# Substitutions in an antibody against a hypersensitive response-inducing protein

Our target is the hypersensitive response-inducing protein from Sordariomycetes: MKFSAVIFAAGASAAAVKRQQAVFEVSDFSAACIPHSSQCLYSFGVLQPGTMEQTPVHCEAMVTSDGSLPEIQDGTCGESSRTFTVTKSAEGLTLVVSQPITPSSDQTGQHLIPNGELVTSDEPNARVQSYQGSPNFDLIPQ

We start from this antibody Fv, numbered sequentially along its heavy (H:) and light (L:) chains: VH: QVQLQESGPGLVKPSQTLSLTCSFSGFTSADDDFGFGWIRQPSGKGLEWLAHITDRDTTYYNPSLKSRLTISKDTSKNQVSLKITSVTAADTAVYFCAHALGTTGIFFYWGQGTLVTVSS VL: DIQMTQSTSSLSASVGDRVTITCRASQSVGKSLNWYQQKPGKAVKLLIYYADILQSGVPSRFSGSGSGTDYTLTISSLQQEDFATYFCQQYLSKPFTFGQGTKLEIK

Predicted starting complex, target first:
Amino acid sequence: MKFSAVIFAAGASAAAVKRQQAVFEVSDFSAACIPHSSQCLYSFGVLQPGTMEQTPVHCEAMVTSDGSLPEIQDGTCGESSRTFTVTKSAEGLTLVVSQPITPSSDQTGQHLIPNGELVTSDEPNARVQSYQGSPNFDLIPQ
Amino acid sequence: QVQLQESGPGLVKPSQTLSLTCSFSGFTSADDDFGFGWIRQPSGKGLEWLAHITDRDTTYYNPSLKSRLTISKDTSKNQVSLKITSVTAADTAVYFCAHALGTTGIFFYWGQGTLVTVSS
Amino acid sequence: DIQMTQSTSSLSASVGDRVTITCRASQSVGKSLNWYQQKPGKAVKLLIYYADILQSGVPSRFSGSGSGTDYTLTISSLQQEDFATYFCQQYLSKPFTFGQGTKLEIK
């Protein structure tokens, strides 16, 4: 169960609804199937908070799809050891970013992109899906 | 068929504010996730990215000019605007608007550009 | 900022020639690289994105290759309409940055 701290008072909220620490911070997130193309793109920056890291590592996948945002099994993040997956469910798309910490364990963070943030165009000849939510969000522990 | 057309003042005096407008048309719902960028080109030189605004009005600026730039969008007028304050001769350039995929810098469609000269 | 360098500012070639234009990034940009064509008085045209994907409507004689720091745009058989200036551009990180351009002149 995720913990949320209750905040007071007039004019300030020191502890918001969620107190769970982000494993990674996502920035500049973009996901879209390209009109008049078979290609779809995931593109985002990933930063590990609470470390010396100052510049987000870029993660990207350009893959062929049918106009819907595809699952990603082998997403890469630049020259880093970080990888990402995108999995599809009835609730939407789940982004997971992983980083090895030992030969047998990874540090992982996830975020559900709900169906309400996914929009499909209503053009008969260019039905393409895109992400319309915030470009910045946290990845939290599984 | 996405179309973009820049308009601007042509001539601006130093220290004034430069205002540019990009009129856009030909967008369909398939283009809803696209943003807009402003790029400039001084005479005989390379292209310089200035600013970006997404379909959800998130803004990004080139850090070298950030304090002087304001990008905005008015969808009721089909317009994107750029303001550059305190101009100098270094701001003389052809200014382009471009239609981009989301927050990325993949500029799929460009206007023809508009020349702005800053002259004392 | 990531600097993009096109070491050749001007290149002359004849119709039918195979032309290669190069671009180097100051650090790896992976596949986050585009190529544009600029002709005087006309809108800039996207040719290639993601280093090697041809934009819709661009002739198949254009191709892109490379990853990491070194990239090429190739025109397999130069046509008269290919007289233009060609720019590379990285979009890995903001600020987005462009090469200085390579002007292609047809003999």

All structures and outcomes here are computed, and experiments might tell a different story.

## H:G102R and L:Y49P

The starting design is our first reference. H:Gly102 grazes target Ser30, while the framework residue L:Tyr49 lies against Ile34 and Met62 and hydrogen-bonds to Ser37.

The mutant is a far poorer predicted binder, with no reliable placement on the target. Proline may remove useful packing and distort the backbone, or arginine may crowd its loop.

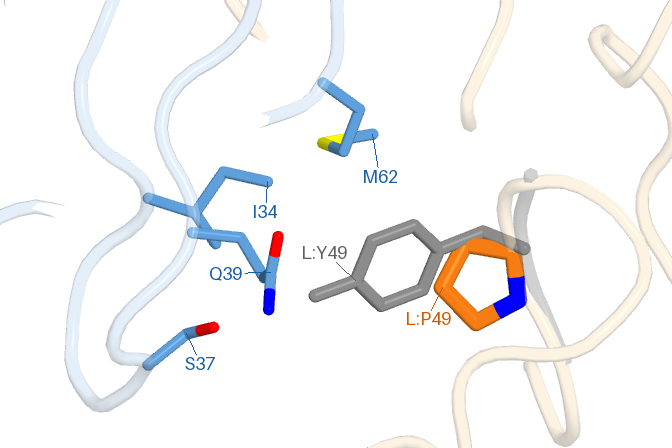
L:Y49P overlaid on the reference pose near target Ile34, Ser37 and Met62, with the old side chain gray, the new one orange and target residues blue. Only one of the repeated predictions is pictured each time, with dashes for its possible hydrogen bonds; the text follows the consensus of the predictions, so the two can differ.

## H:L101E and H:F108I

In CDR-H3, H:Leu101 rests on target Leu41, and H:Phe108 on Ile34.

This pair gives a much poorer predicted binder, whose position is uncertain. Glutamate probably pays to bury its charge on this hydrophobic patch, and isoleucine may not fill the ring's space.

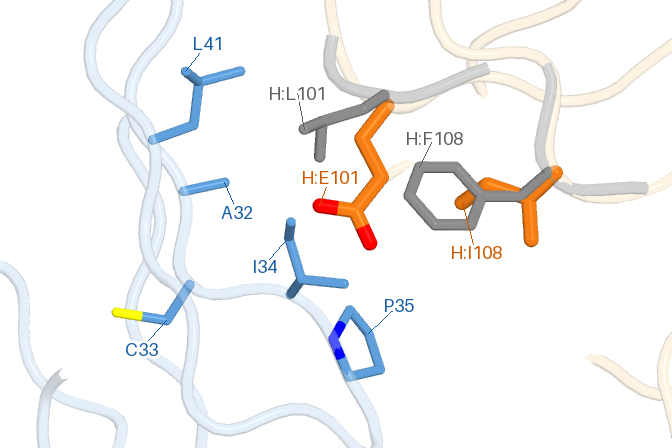
H:L101E and H:F108I overlaid on the reference pose beside target Ile34 and Leu41.

## H:D32R and L:L92Y

H:Asp32 only brushes target Gln132, and L:Leu92 leans on His58.

We get a far better predicted binder, which becomes the reference. H:Arg32 reaches Val119 and Gln132, while L:Tyr92 stays against His58 and adds a hydrogen bond through its own backbone. Elsewhere, H:Asp33 meets Ala32, L:Ser28 meets Glu79, and L:Ser32 hydrogen-bonds to His58. Arginine's length plausibly helps, but we cannot divide the credit.

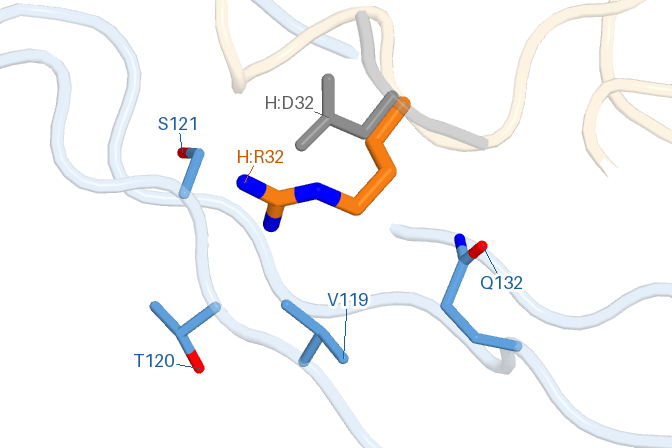
H:D32R beside target Val119 and Gln132.

## H:T28S and H:T103A

H:Thr28 touches target Glu123. H:Thr103 sits against Asp28 and hydrogen-bonds to its backbone.

The result is a far poorer predicted binder. Serine keeps its contact, but alanine merely skims Ser30, and CDR-H1 loses interactions with Asp122, Ala32 and Pro35. The missing hydroxyl at H:103 is a likely contributor.

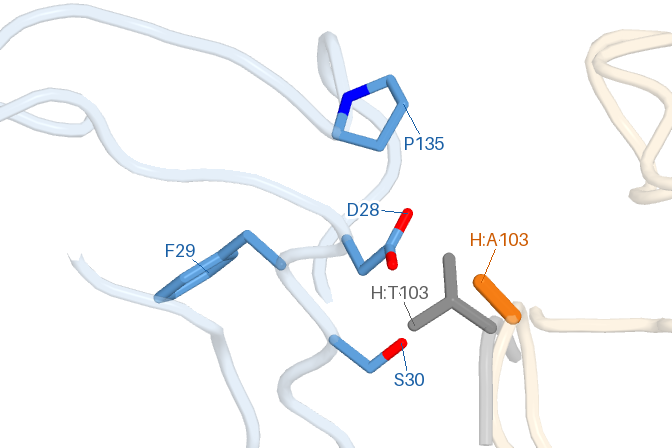
H:T103A near target Asp28 and Ser30.

## H:T103A and L:K94R

Again we replace H:Thr103, the partner of target Asp28's backbone, now together with L:Lys94, which forms a salt bridge to that aspartate.

This mutant is a poorer predicted binder. Arginine preserves the bridge, but alanine hardly reaches Asp28. H:Arg56 gains a hydrogen bond to Gly133, while L:Tyr92 loses its bond to His58. Both alanine mutants suggest that threonine matters, though neither isolates it.

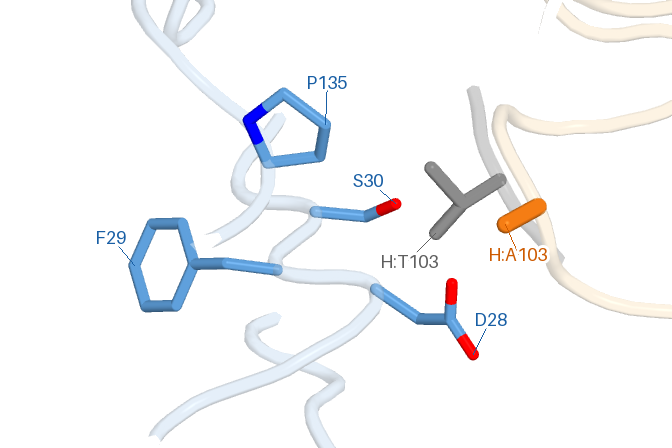
H:T103A with target Asp28, Phe29 and Ser30.

## L:S32Q and L:Y92F

L:Ser32 hydrogen-bonds to target His58 and Glu60, and L:Tyr92 also holds His58.

Together, the substitutions make a much poorer predicted binder, without a dependable complex. Since L:Tyr92 bonds through its backbone, crowding by glutamine seems a likelier cause than the lost tyrosine hydroxyl.

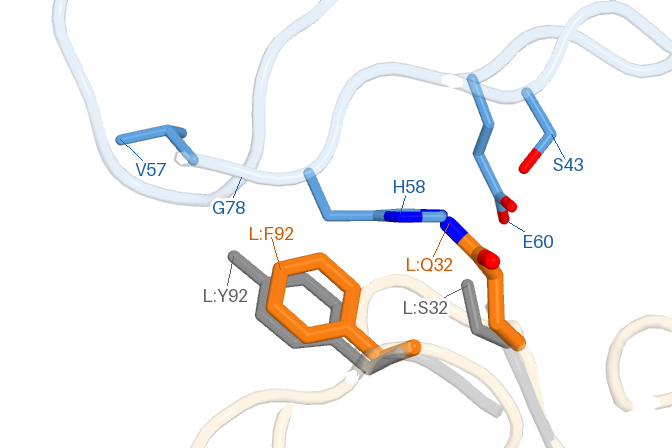
L:S32Q and L:Y92F overlaid on the reference pose near target His58 and Glu60.

## H:A30K and L:K94D

H:Ala30 nestles against target Pro35, and L:Lys94 pairs with Asp28.

Here we have a far poorer predicted binder that cannot be placed with confidence. The new aspartate would be expected to repel Asp28, and lysine may be too long for alanine's niche.

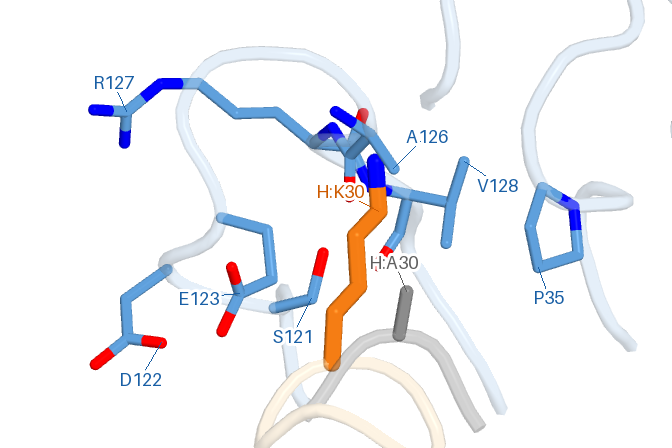
H:A30K overlaid on the reference pose among target Pro35, Glu123 and Ala126.

## H:T103R and L:S56T

H:Thr103 bonds to target Asp28's backbone, whereas L:Ser56 scarcely meets His36.

The mutant comes out a far poorer predicted binder. Yet arginine contacts Asp28, Phe29 and Pro135 and bonds to Phe29's backbone, and threonine bonds to His36's backbone. The Asp28 bond and H:Ser29's contact with Ser121 disappear, but contacts alone do not explain so large a drop.

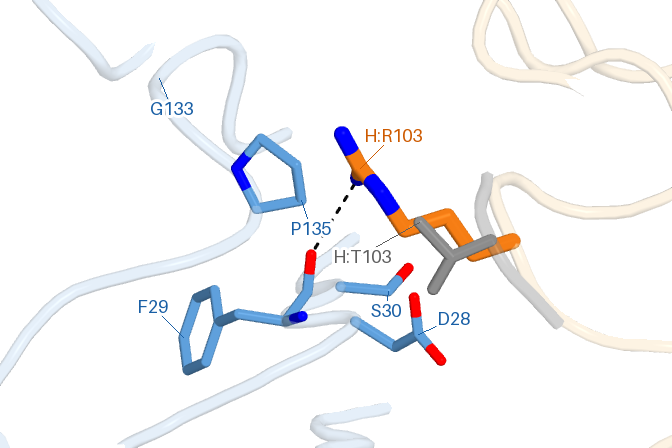
H:T103R beside target Asp28, Phe29 and Pro135.

## H:R32P and L:Y92N

H:Arg32 lies along target Val119 and Gln132, and L:Tyr92 engages His58.

A poorer predicted binder results. Asparagine keeps both the packing and the backbone bond, but proline finds no lasting partner, and neighbouring H:Ala30 and H:Asp33 lose contacts. That points toward a disturbed CDR-H1.

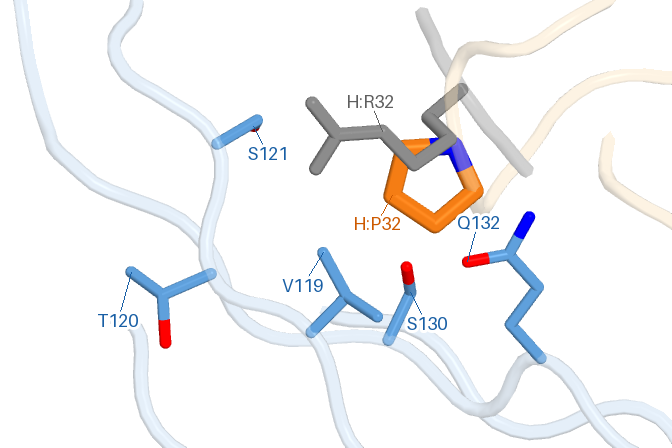
H:R32P near target Val119 and Gln132.

## H:F108H and L:Y50N

H:Phe108 covers target Ile34, while L:Tyr50 spans Glu60 and Met62.

This is a much poorer predicted binder, with no trustworthy pose. Smaller, more polar side chains probably make weak partners for Ile34 and Met62.

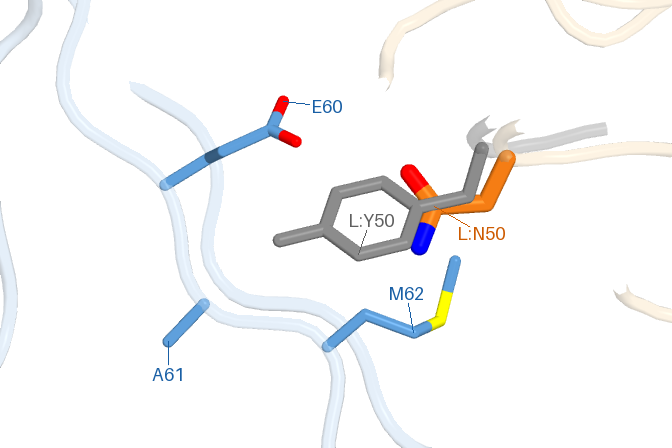
L:Y50N beside target Glu60 and Met62.

## H:Y60F and H:F108Y

H:Tyr60 touches and hydrogen-bonds to target Asp28, and H:Phe108 sits on Ile34.

Removing one hydroxyl and adding another yields a far poorer predicted binder, again without a settled position. Phenylalanine cannot make the Asp28 bond, and the added hydroxyl may be unwelcome near Ile34.

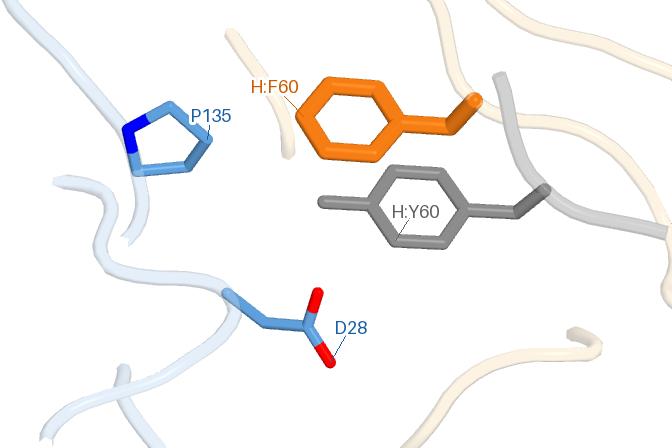
H:Y60F near target Asp28 and Pro135.

## H:A30K and L:I53H

H:Ala30 contacts target Pro35, and L:Ile53 rests against Gln39 and Met62.

We obtain a far poorer predicted binder whose contacts cannot be read reliably. Both mutants carrying H:Lys30 fare badly, suggesting limited room, although histidine may also suit Met62 less than isoleucine does.

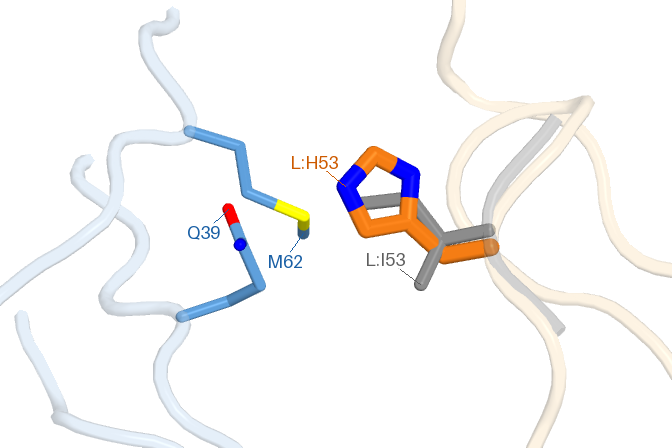
L:I53H beside target Gln39 and Met62.

## H:D33A and L:Y92N

H:Asp33 presses on target Ala32 and Ser130. L:Tyr92 lies against His58 and bonds to it through the binder's backbone.

This mutant is a better predicted binder and becomes the reference. Alanine makes only light contact, asparagine retains the His58 interactions, and H:Ala30 now reaches Glu123. Because L:Y92N also appears in a poorer mutant, it is tempting to credit removal of a partly buried charge at H:33, but neither substitution is tested alone.

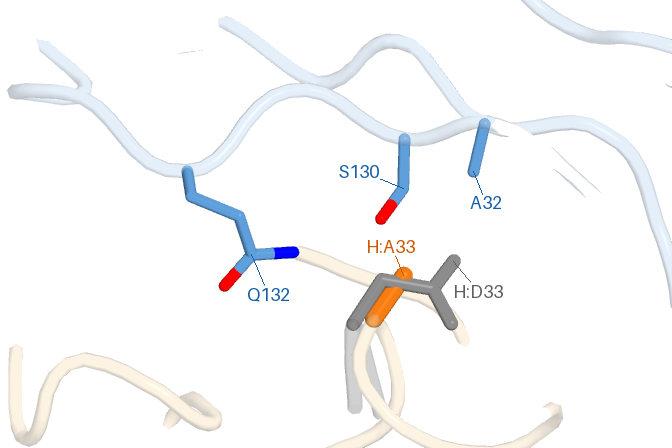
H:D33A near target Ala32, Ser130 and Gln132.

## H:R32G and H:R56F

Both arginines touch target Gln132. H:Arg32 also reaches Val119, and H:Arg56 hydrogen-bonds to Gln132's backbone.

Against the new reference, this is a poorer predicted binder. Glycine just grazes Gln132, and phenylalanine settles on Gly133 and Ser134 without that bond. H:Phe34 lets go of Pro35, and H:Leu101 trades Ile34 for Ala32. A looser grip around Gln132 may shift the heavy chain.

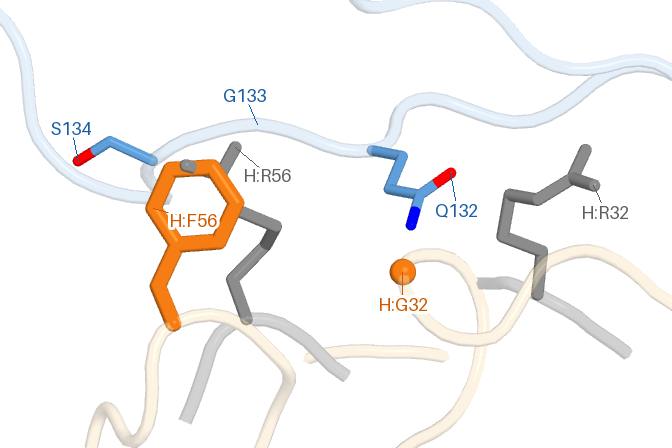
H:R32G and H:R56F near target Gln132, Gly133 and Ser134, with the reference overlaid on the mutant's pose.

## H:R56K and H:Y60H

H:Arg56 bonds to target Gln132's backbone, and H:Tyr60 to Asp28.

The mutant is a comparable predicted binder, so the reference stays. Lysine bonds to Tyr131's backbone and lies along Tyr131, Gln132, Gly133 and Pro135, while histidine keeps the Asp28 bond. Both positions seem to tolerate another hydrogen-bond donor, though opposing effects could cancel.

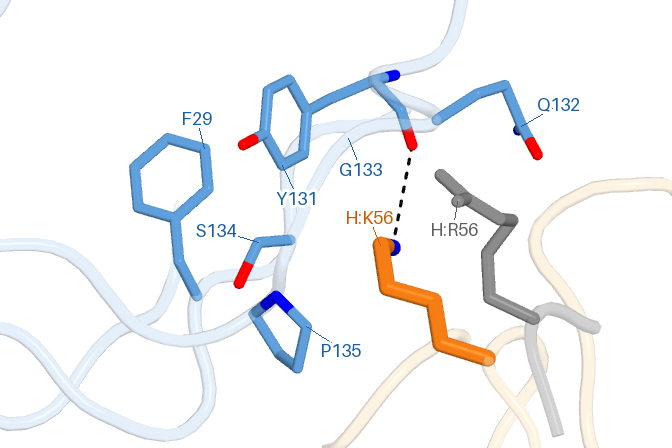
H:R56K among target Tyr131, Gln132, Gly133 and Pro135.

## H:D32R, H:D33A and L:L92N together

The best design, a far better predicted binder than the start, carries these substitutions and has a confidently modelled interface: VH: QVQLQESGPGLVKPSQTLSLTCSFSGFTSADRAFGFGWIRQPSGKGLEWLAHITDRDTTYYNPSLKSRLTISKDTSKNQVSLKITSVTAADTAVYFCAHALGTTGIFFYWGQGTLVTVSS VL: DIQMTQSTSSLSASVGDRVTITCRASQSVGKSLNWYQQKPGKAVKLLIYYADILQSGVPSRFSGSGSGTDYTLTISSLQQEDFATYFCQQYNSKPFTFGQGTKLEIK

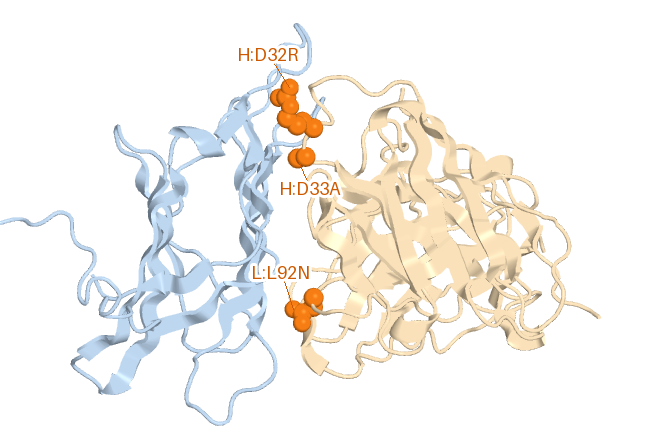
The final complex, with the target pale blue, the binder pale orange and the side chains changed from the start as orange spheres.

So what does this target want? Our reading is an inference, since substitutions always come in pairs. Around target Asp28, the predictions favor threonine at H:103, a hydrogen-bond donor at H:60 and a positive charge at L:94. Over Ile34, Leu41 and Met62, they favor hydrophobic and aromatic cover from H:Leu101, H:Phe108, L:Tyr49, L:Tyr50 and L:Ile53.

Near Gln132, they prefer long, basic side chains at H:32 and H:56, with alanine at H:33. His58 and Glu60 suit a small polar residue at L:32, while L:92 bonds through its backbone and accepts tyrosine or asparagine.

The predictions discourage an acid facing Asp28, added polarity on the hydrophobic patch, proline at contact positions, and longer side chains at H:30, H:103 or L:32.